The target is an IPT/TIG domain-containing protein from Rhizobium.

Target sequence: MSKDKAEAEVKIDSLDPDPVEAPLFANKNFKIVGHGFSNKDLEVFISTDKKGSNKISEIKMSIDGHTTTTDDFLMVIAKPELGAPMKTVLWVAVELNGKFQDAKEGFKVV

Starting nanobody (VHH), numbered sequentially rather than by an antibody scheme: QVQLVESGGGLVQAGGSLRLSCAASGRFFSDYTMGWFRQAPGKERDIVAAISNSPVKTYYADSVKGRFTISRDNAKNTVYLQMNSLKPEDTAVYYCNAVENDDDSPISYESWGQGTQVTVSS

The two are predicted to dock like this:
């Protein structure tokens, strides 16, 4: 355990599948693998960059409330809406209490 | 789930027009987002146009913008694609798609038609 370092509490190791290919207008379930997912007040979103600086509001994201809570994976649902960037590889990002934690490249609207 | 039947495809000369229709059966057509996709041989299926309901919003791929128009008639449970100024590059099988999204469900239900061939000759 790192002491007093400003390290992220949530890490994304991989996406399942990789890449995630999400159809326009449809819900797409996928898994985020890593750690820290038992934390409360997580937000998952799609970003144009690896720092989560530009959230894409046209891709609706939610945590699938039907999954068993575990620390090492998170089931999520993406719904790309009109205006989402098409066929561009994007980043799956996570925040905890509004603070950016990590992002993983591998999301594409098809 | 809805059943979708496309019609209106065929052979047309470049510069010509076609109107595709997609008749939907099933309940709650007004809740569906409807779309047209196309697939040329050896290529991936690509979105062409889409139309939502409540509110009505439309999307067009850049390659068809200004030439194609998507519309819907909720009383007839039908979506249309008016294709003008057709080019040989528009040759493909065109598929109708319907997506039912329930805000209370993590799952969307997609339905696809069988496809209708559009061939644009020089």
């Amino acid at each position: 355990m790192s002491k007093d370092k400003a390290e992220a509490e949530v890490k994304i190791d991989s996406l399942d599948p990789d890449p995630v290919e999400a159809p326009l207008f449809a819900n797409k379930n996928f898994k985020i693998v890593g750690h820290g997912f038992s934390n409360k007040d997580l937000e998952v979103f799609i970003s144009t960059d690896k720092k989560g600086s530009n959230k894409i509001s046209e891709i609706k994201m939610s945590i699938d409330g039907h999954t068993t809570t575990t620390d090492d994976f998170l089931m999520v649902i993406a719904k790309p809406e009109l205006g989402a960037p098409m066929k561009t590889v994007l980043w799956v990002a996570v925040e905890l209490n509004g603070k950016f934690q990590d992002a993983k490249e591998g999301f594409k609207v098809v | 789930q809805v059943q979708l039947v496309e019609s209106g495809g065929g052979l047309v000369q470049a510069g010509g027009s076609l109107r595709l229709s997609c008749a939907a059966s099933g309940r709650f057509f007004s809740d569906y987002t409807m779309g047209w996709f196309r697939q040329a041989p050896g290529k991936e299926r690509d979105i062409v146009a889409a139309i939502s309901n409540s509110p009505v919003k439309t999307y067009y791929a850049d390659s068809v913008k200004g030439r194609f128009t998507i519309s819907r008639d909720n009383a007839k449970n039908t979506v249309y694609l008016q294709m003008n100024s057709l080019k040989p590059e528009d040759t493909a099988v065109y598929y109708c798609n319907a997506v039912e999204n329930d805000d209370d469900s993590p799952i969307s239900y997609e339905s696809w038609g069988q496809g209708t061939q559009v061939t644009v000759s020089s």

However plausible they seem, all the structures and binding effects described here are computed predictions, not measurements.

Step 1. What does p.Tyr59Thr do in the binder's CDR2?

Prediction: The mutation is expected to reduce affinity sharply. Tyr59 rests against target Leu24, whereas the threonine variant has no reliable bound pose. A short, branched side chain probably cannot replace the ring's broad surface. The starting design remains the current lead.

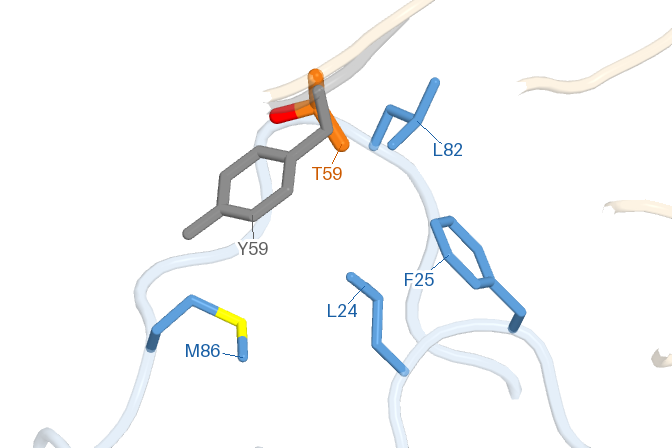
The p.Tyr59Thr variant is overlaid on the earlier pose near target Leu24 and Phe25, with the old side chain gray, the new one orange and target residues blue. The close-ups each come from a single predicted structure, whose polar contacts are dashed; the discussion ignores those that don't recur across predictions.

Step 2. How does p.Tyr59Val fare at the same position?

Prediction: It is predicted to be strongly deleterious and is dropped. Tyrosine's contact with target Leu24 again gives way to an uncertain pose. Valine is a nonpolar counterpart of threonine, so threonine's hydroxyl is unlikely to explain the previous result.

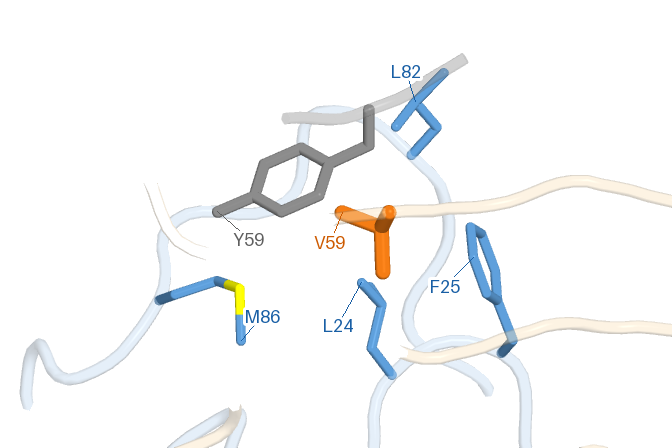
The p.Tyr59Val site is shown with target Leu24, Phe25, Leu82 and Met86.

Step 3. What follows from p.Pro106Gly in CDR3?

Prediction: This mutation is expected to enhance affinity. Proline packs against target Ile77, while glycine only grazes Ile77, Asn27 and Asn29. Nearby, binder Asn101 gains packing against target Asn27. Removing proline's rigid ring may let CDR3 settle more comfortably. The variant becomes the current lead.

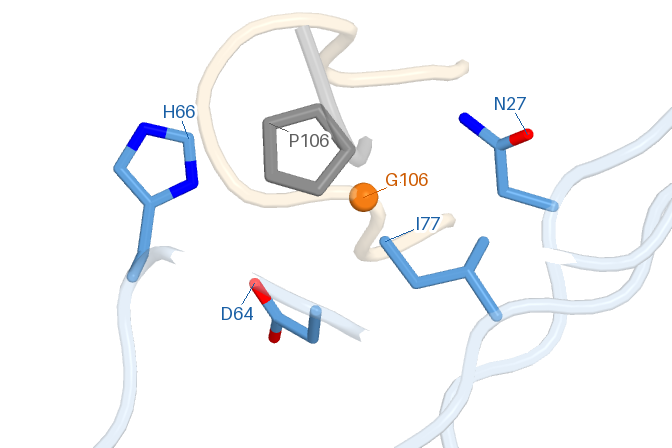
The p.Pro106Gly site is shown with target Asn27, His66 and Ile77.

Step 4. What happens with p.Gly106Met at that CDR3 position?

Prediction: The change is predicted to be neutral, and Gly106 stays. Methionine turns glycine's glancing contacts into packing on target Ile77, but binder Asn101 stops packing on target Asn27. Since a long side chain does about as well as none, the earlier gain probably reflects relief from proline's backbone constraint more than a need for smallness.

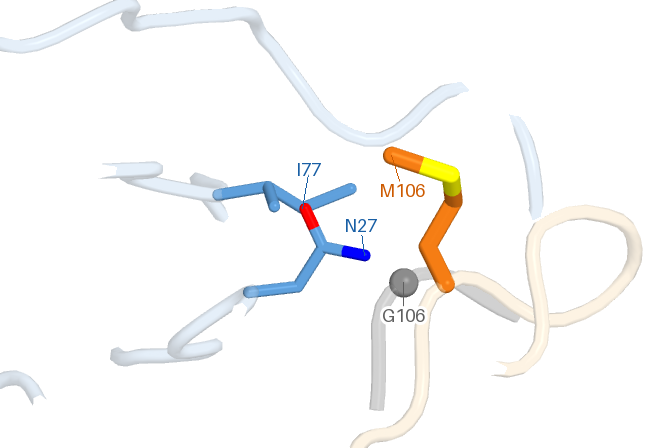
The p.Gly106Met site is shown with target Asn27 and Ile77.

Step 5. Does p.Ser54Thr in CDR2 make a difference?

Prediction: No appreciable change in affinity is expected. Neither serine nor threonine keeps a steady contact with the target, so the extra methyl group has no evident partner. The current lead keeps Ser54.

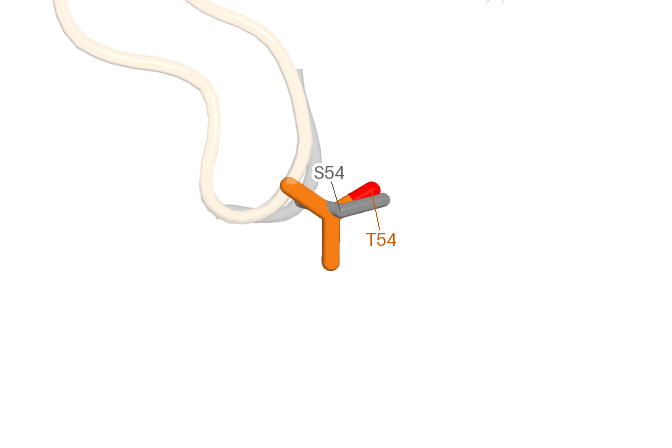
The p.Ser54Thr site is shown, with no target residue close enough to draw.

Step 6. What is the effect of p.Tyr59Met in CDR2?

Prediction: A large loss of affinity is expected, and Tyr59 stays. In the current lead, the tyrosine lies against target Leu24, Phe25 and Met86; with methionine, the binder cannot be placed with confidence. Methionine is long and hydrophobic, but it may be too slender and flexible to stand in for a flat ring.

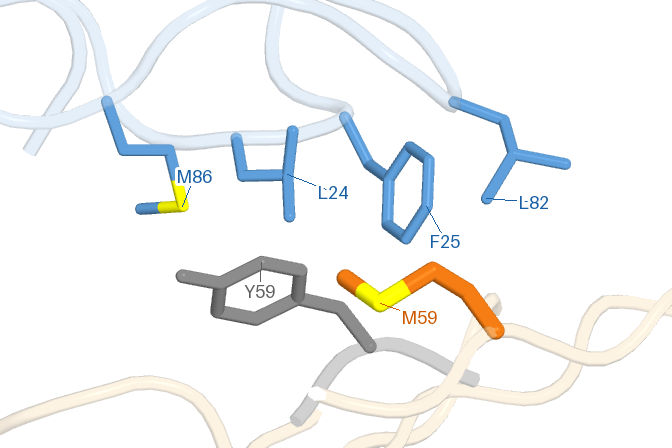
The p.Tyr59Met site is shown with target Leu24, Phe25, Leu82 and Met86.

Step 7. How do p.Asp104Leu and p.Gly106His act together in CDR3?

Prediction: The pair is predicted to be highly deleterious and is discarded. Beforehand, the backbone of Asp104 hydrogen-bonds to target His66, and Gly106 brushes target Asn27, Asn29 and Ile77. Afterward, no dependable pose emerges. Replacing a charge with a greasy group while adding a ring may reshape the loop, but the two effects cannot be separated.

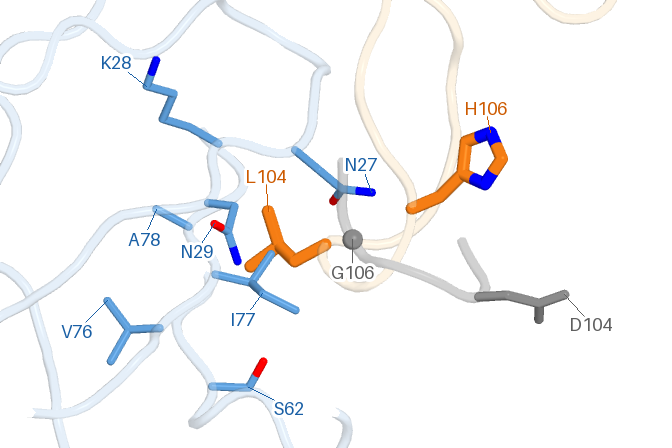
The p.Asp104Leu and p.Gly106His variant is overlaid on the earlier pose near target Asn27, Asn29 and Ile77.

Step 8. What does p.Tyr59Leu bring to CDR2?

Prediction: Leucine is expected to reduce affinity greatly, so the current lead stands. Tyrosine's packing on target Leu24, Phe25 and Met86 is replaced by an unresolved pose. Together with the earlier substitutions, this suggests that the patch needs the ring's size and shape as well as hydrophobicity.

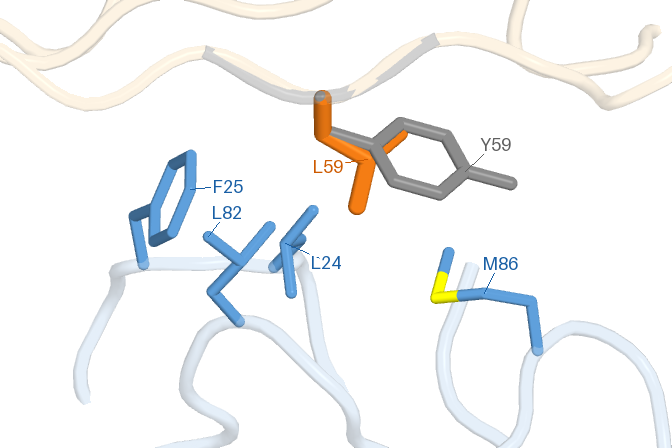
The p.Tyr59Leu variant is overlaid on the earlier pose beside target Leu24, Phe25 and Met86.

Step 9. What comes of p.Ser52Tyr, also in CDR2?

Prediction: The mutation is predicted to be severely deleterious and is not kept. Ser52 sits against target Phe25, and the tyrosine variant has no trustworthy pose. Aromatic rings often pair well, but a large, rigid one here may crowd the space that Phe25 occupies.

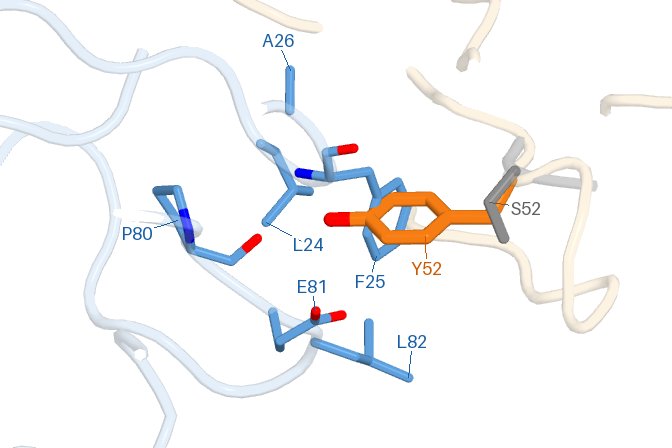
The p.Ser52Tyr variant is overlaid on the earlier pose near target Leu24, Phe25 and Glu81.

Step 10. What happens when p.Tyr59Leu in CDR2 joins p.Asn101Asp and p.Asp102Tyr in CDR3?

Prediction: Affinity is expected to fall steeply, leaving the current lead unchanged. In that lead, Tyr59 covers target Leu24, Phe25 and Met86. Binder Asn101 hydrogen-bonds to the backbone of target Phe25 and Asn27 and packs on Ala26 and Asn27, which binder Asp102 skims. The variant has no convincing pose. Because p.Tyr59Leu does comparable damage alone, little can be learned about the other mutations.

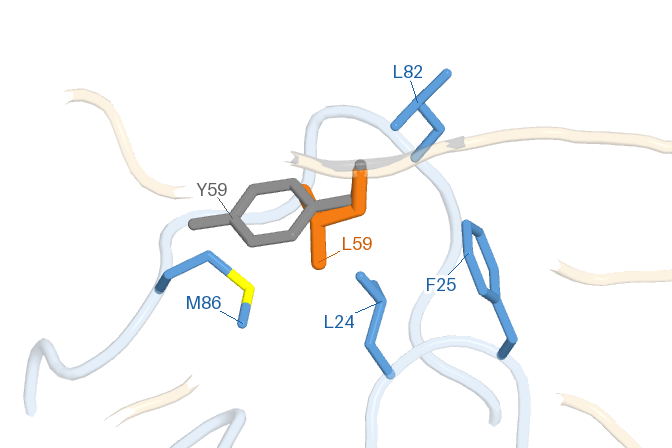
The variant's p.Tyr59Leu site is overlaid on the earlier pose beside target Leu24, Phe25 and Met86.

Step 11. How does CDR2 respond to p.Ser52Trp with p.Lys57Trp?

Prediction: This combination is predicted to be strongly deleterious and is set aside. Both original residues pack on target Phe25, and Lys57 also forms a salt bridge with target Glu81. With the tryptophans, the pose is uncertain. Crowding at position 52 would fit the tyrosine result, though losing the lysine's charge could also contribute.

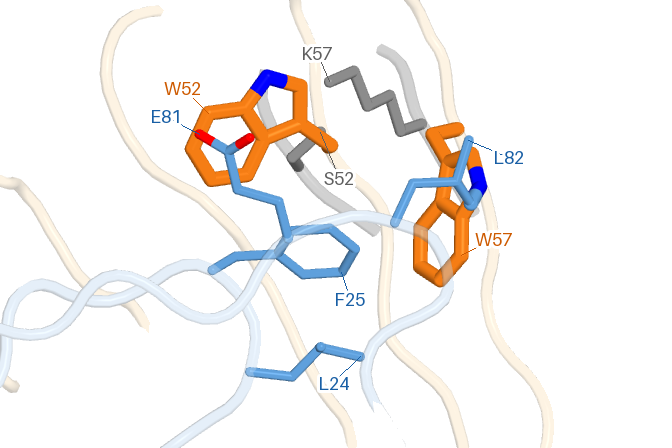
The p.Ser52Trp and p.Lys57Trp sites are shown with target Phe25 and Glu81.

Step 12. What does p.Ile107Thr do in CDR3?

Prediction: It is predicted to be beneficial and enters the current lead. Isoleucine makes only slight contact with target Asn27, whereas Thr107 hydrogen-bonds to it through the binder's backbone. The new hydroxyl is therefore not the direct link; the smaller, more polar side chain may instead help the main chain approach.

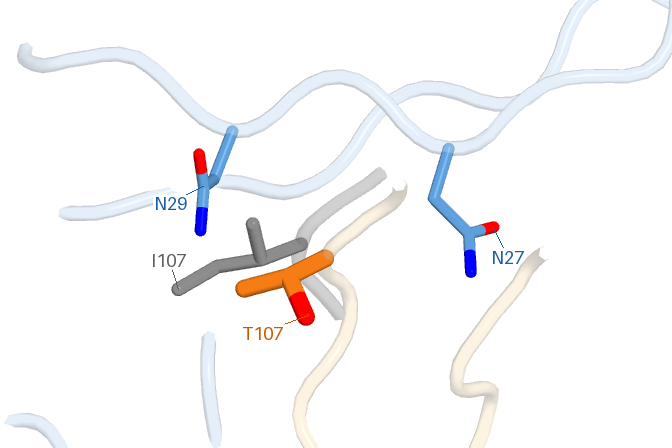
The p.Ile107Thr site is shown with target Asn27 and Asn29.

Step 13. What results from p.Ser54Thr in CDR2 together with p.Val99Ile in CDR3?

Prediction: The pair is expected to enhance affinity, and both mutations are carried forward. Position 54 still has no lasting target contact. Val99 packs on target Ala26, and the longer isoleucine keeps that contact while reaching Pro23. Since p.Ser54Thr alone is predicted to be neutral in an earlier design, this added nonpolar packing is the likelier source of the gain.

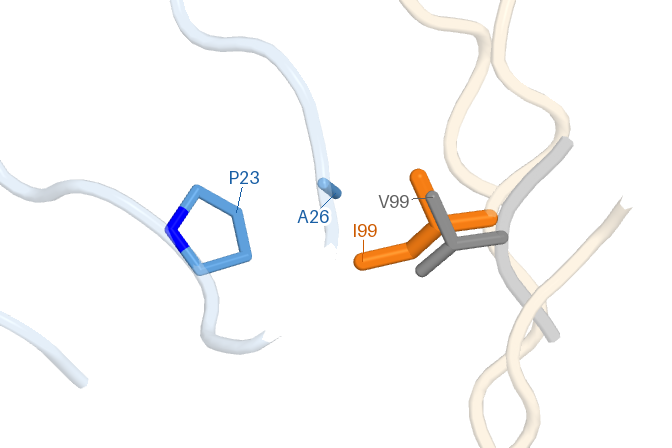
The p.Val99Ile site is shown with target Pro23 and Ala26.

Step 14. How do p.Thr33Val in CDR1, p.Ser52Leu in CDR2 and p.Tyr109Lys in CDR3 fare together?

Prediction: The set is predicted to be beneficial and yields the new current lead. Val33 keeps threonine's packing on target Phe25 but gives up its hydrogen bond to that residue's backbone. Leu52, like serine, packs on Phe25, while binder Tyr59 loses contact with it. Position 109 has no steady target partner before or after.

A more hydrophobic lining around Phe25 could explain the gain, although no single mutation can be credited. Position 52 appears to have room for leucine, unlike the aromatics tried there.

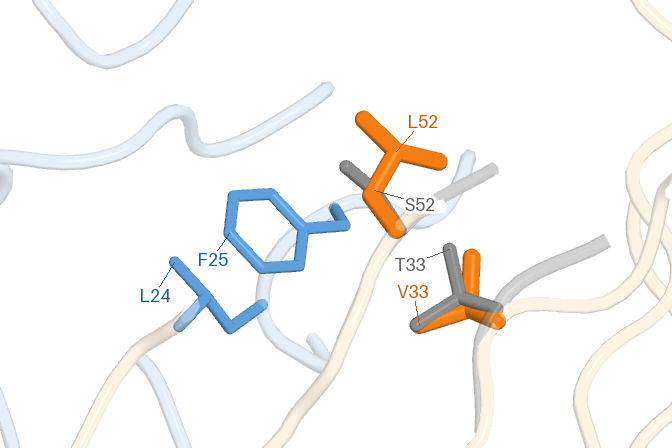
The p.Thr33Val and p.Ser52Leu sites are shown with target Leu24 and Phe25.

Step 15. What is the combined effect of p.Asn101Ser, p.Asp102Asn and p.Asp104Asn in CDR3?

Prediction: These mutations are expected to reduce affinity and are not adopted. Asn101 packs on target Ala26 and hydrogen-bonds to the backbone of Phe25 and Asn27. Binder Asp102 grazes target Asn27, and the backbone of binder Asp104 bonds to target His66. None of the replacements holds a steady contact.

The disruption spreads: binder Asp103 and Thr107 lose their hydrogen bonds to target Asn27, and Asp103 loses its salt bridge with target Lys79, although binder Tyr59 regains target Phe25. The loop's polar contacts seem interdependent, with no one mutation identifiable as the cause.

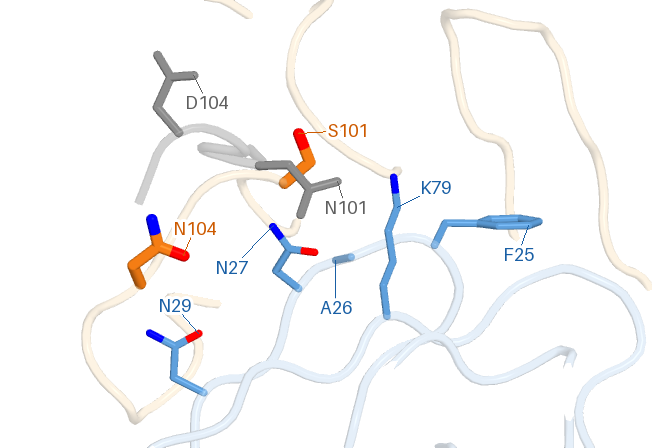
The p.Asn101Ser and p.Asp104Asn sites are shown with target Phe25, Ala26, Asn27 and Lys79.

Step 16. What does the charge reversal p.Glu100Arg do in CDR3?

Prediction: Its effect is predicted to be neutral, and Glu100 is retained. Neither side chain engages the target steadily. Elsewhere, binder Lys57 loses its salt bridge with target Glu81, and binder Asp104 its backbone bond to target His66. The contacts do not explain why this costs so little, but those links may be individually modest.

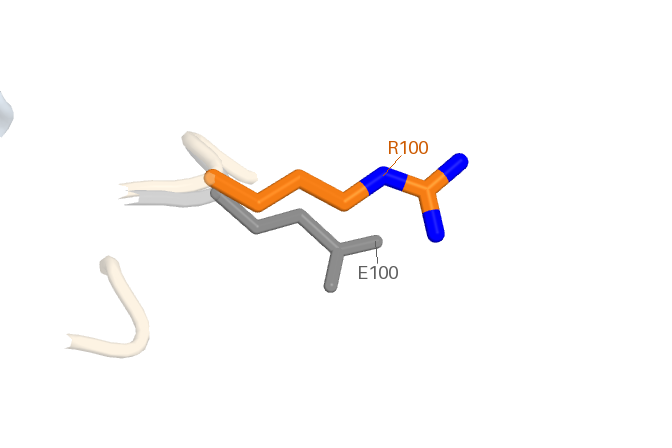
The p.Glu100Arg site is shown, with no target residue near enough to draw.

Step 17. Does p.Ile51Lys in CDR2 change the picture?

Prediction: Affinity is expected to stay about the same, so Ile51 remains. Neither residue has a persistent target contact, which may explain the tolerance of so different a side chain. Binder Tyr59 recovers its packing on target Phe25 without evident benefit.

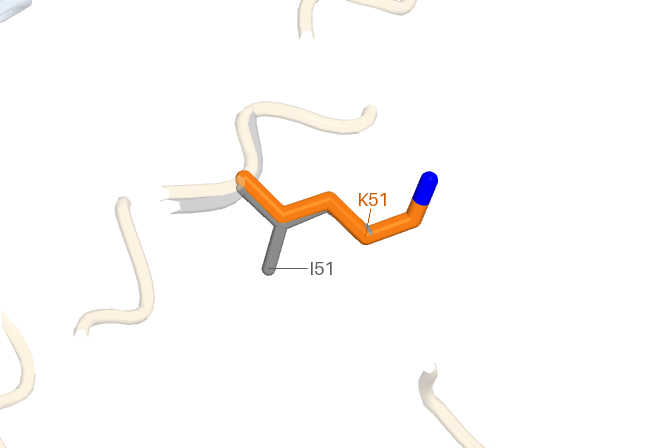
The p.Ile51Lys site is shown, with no target residue within drawing range.

Step 18. What follows from p.Tyr59Gln in CDR2 with p.Ser105Tyr and p.Ser108Gly in CDR3?

Prediction: The combination is predicted to be highly deleterious and is rejected. In the current lead, Tyr59 lies against target Leu24, Leu82 and Met86. Binder Ser105 brushes target His66 and Ile77, and binder Ser108 hydrogen-bonds to the backbone of target Asn27. The variant has no reliable pose. Earlier steps make the loss of Tyr59 a strong suspect, but the serine changes may also matter.

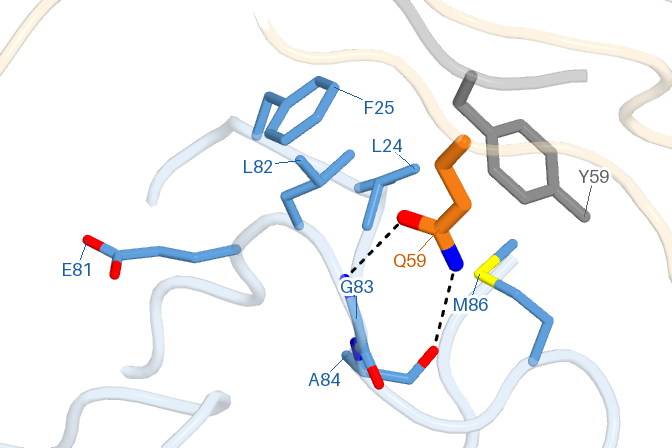
The p.Tyr59Gln site is shown with target Leu24, Leu82 and Met86.

Step 19. How does p.Gly106Asp fare in CDR3?

Prediction: It is expected to reduce affinity, and Gly106 stays. Glycine lightly touches target Asn27, Lys28, Asn29 and Ile77, whereas aspartate grazes only Asn27. Binder Asp104 loses its backbone bond to target His66, while binder Tyr59 regains target Phe25. Given that methionine is tolerated here, charge is a likelier problem than size, perhaps because nonpolar Ile77 is close and the loop is already acidic.

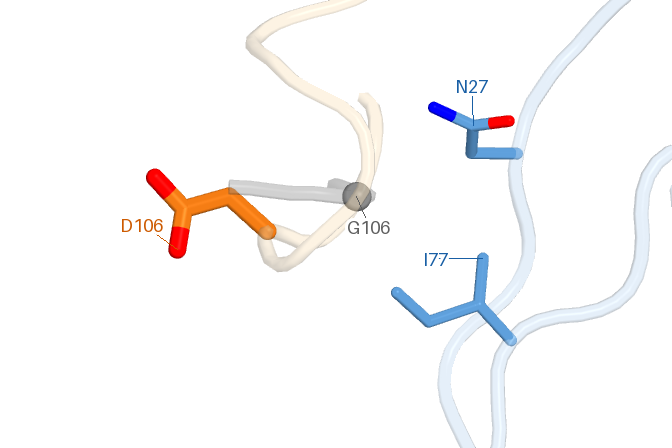
The p.Gly106Asp site is shown with target Asn27 and Ile77.

The best design overall comes from step 14 and is expected to bind far better than the starting nanobody, with a confidently modelled interface. It carries p.Thr33Val, p.Ser52Leu, p.Ser54Thr, p.Val99Ile, p.Pro106Gly, p.Ile107Thr and p.Tyr109Lys.

Final sequence: QVQLVESGGGLVQAGGSLRLSCAASGRFFSDYVMGWFRQAPGKERDIVAAILNTPVKTYYADSVKGRFTISRDNAKNTVYLQMNSLKPEDTAVYYCNAIENDDDSGTSKESWGQGTQVTVSS

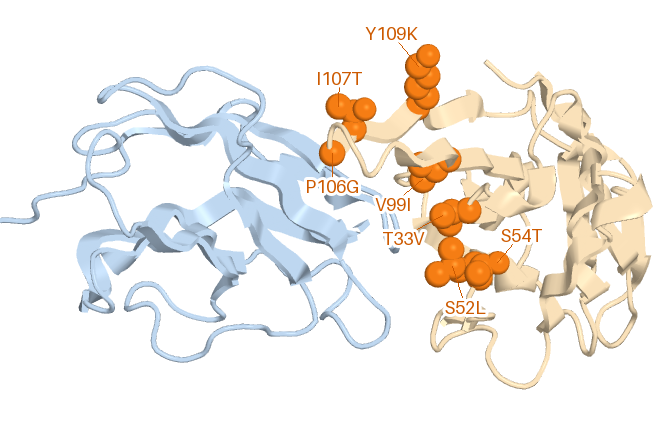
The final complex is shown with the target pale blue, the binder pale orange and the side chains that differ from the start as orange spheres.

For this target, the predictions favor a binder that grips the loop from Leu24 to Asn27 with both nonpolar packing and hydrogen bonds. Target Phe25 is lined by binder Val33, Ala50, Leu52 and Lys57, which points to small or aliphatic side chains there. Tyrosine is clearly favored at binder position 59, against target Leu24, Leu82 and Met86, though no other aromatic is tested. Isoleucine suits binder position 99, where it reaches target Pro23 and Ala26.

On the polar side, the predictions favor keeping the CDR3 network intact. Binder Asn101 and Ser108 bond to the target loop's backbone, while Asp103 and the main chain of Thr107 bond to target Asn27. Glycine or methionine suits binder position 106. Salt bridges join binder Asp103, Lys57 and framework Asp46 to target Lys79, Glu81 and Lys87, respectively, and framework Ile47 packs on target Met86, though none of these residues is mutated alone. Binder positions 51, 54 and 100 offer little to gain with the residues tried.

The predictions argue against nonaromatic replacements for binder Tyr59, bulky aromatics at position 52, proline or aspartate at position 106, and changing several of CDR3's polar contact residues at once.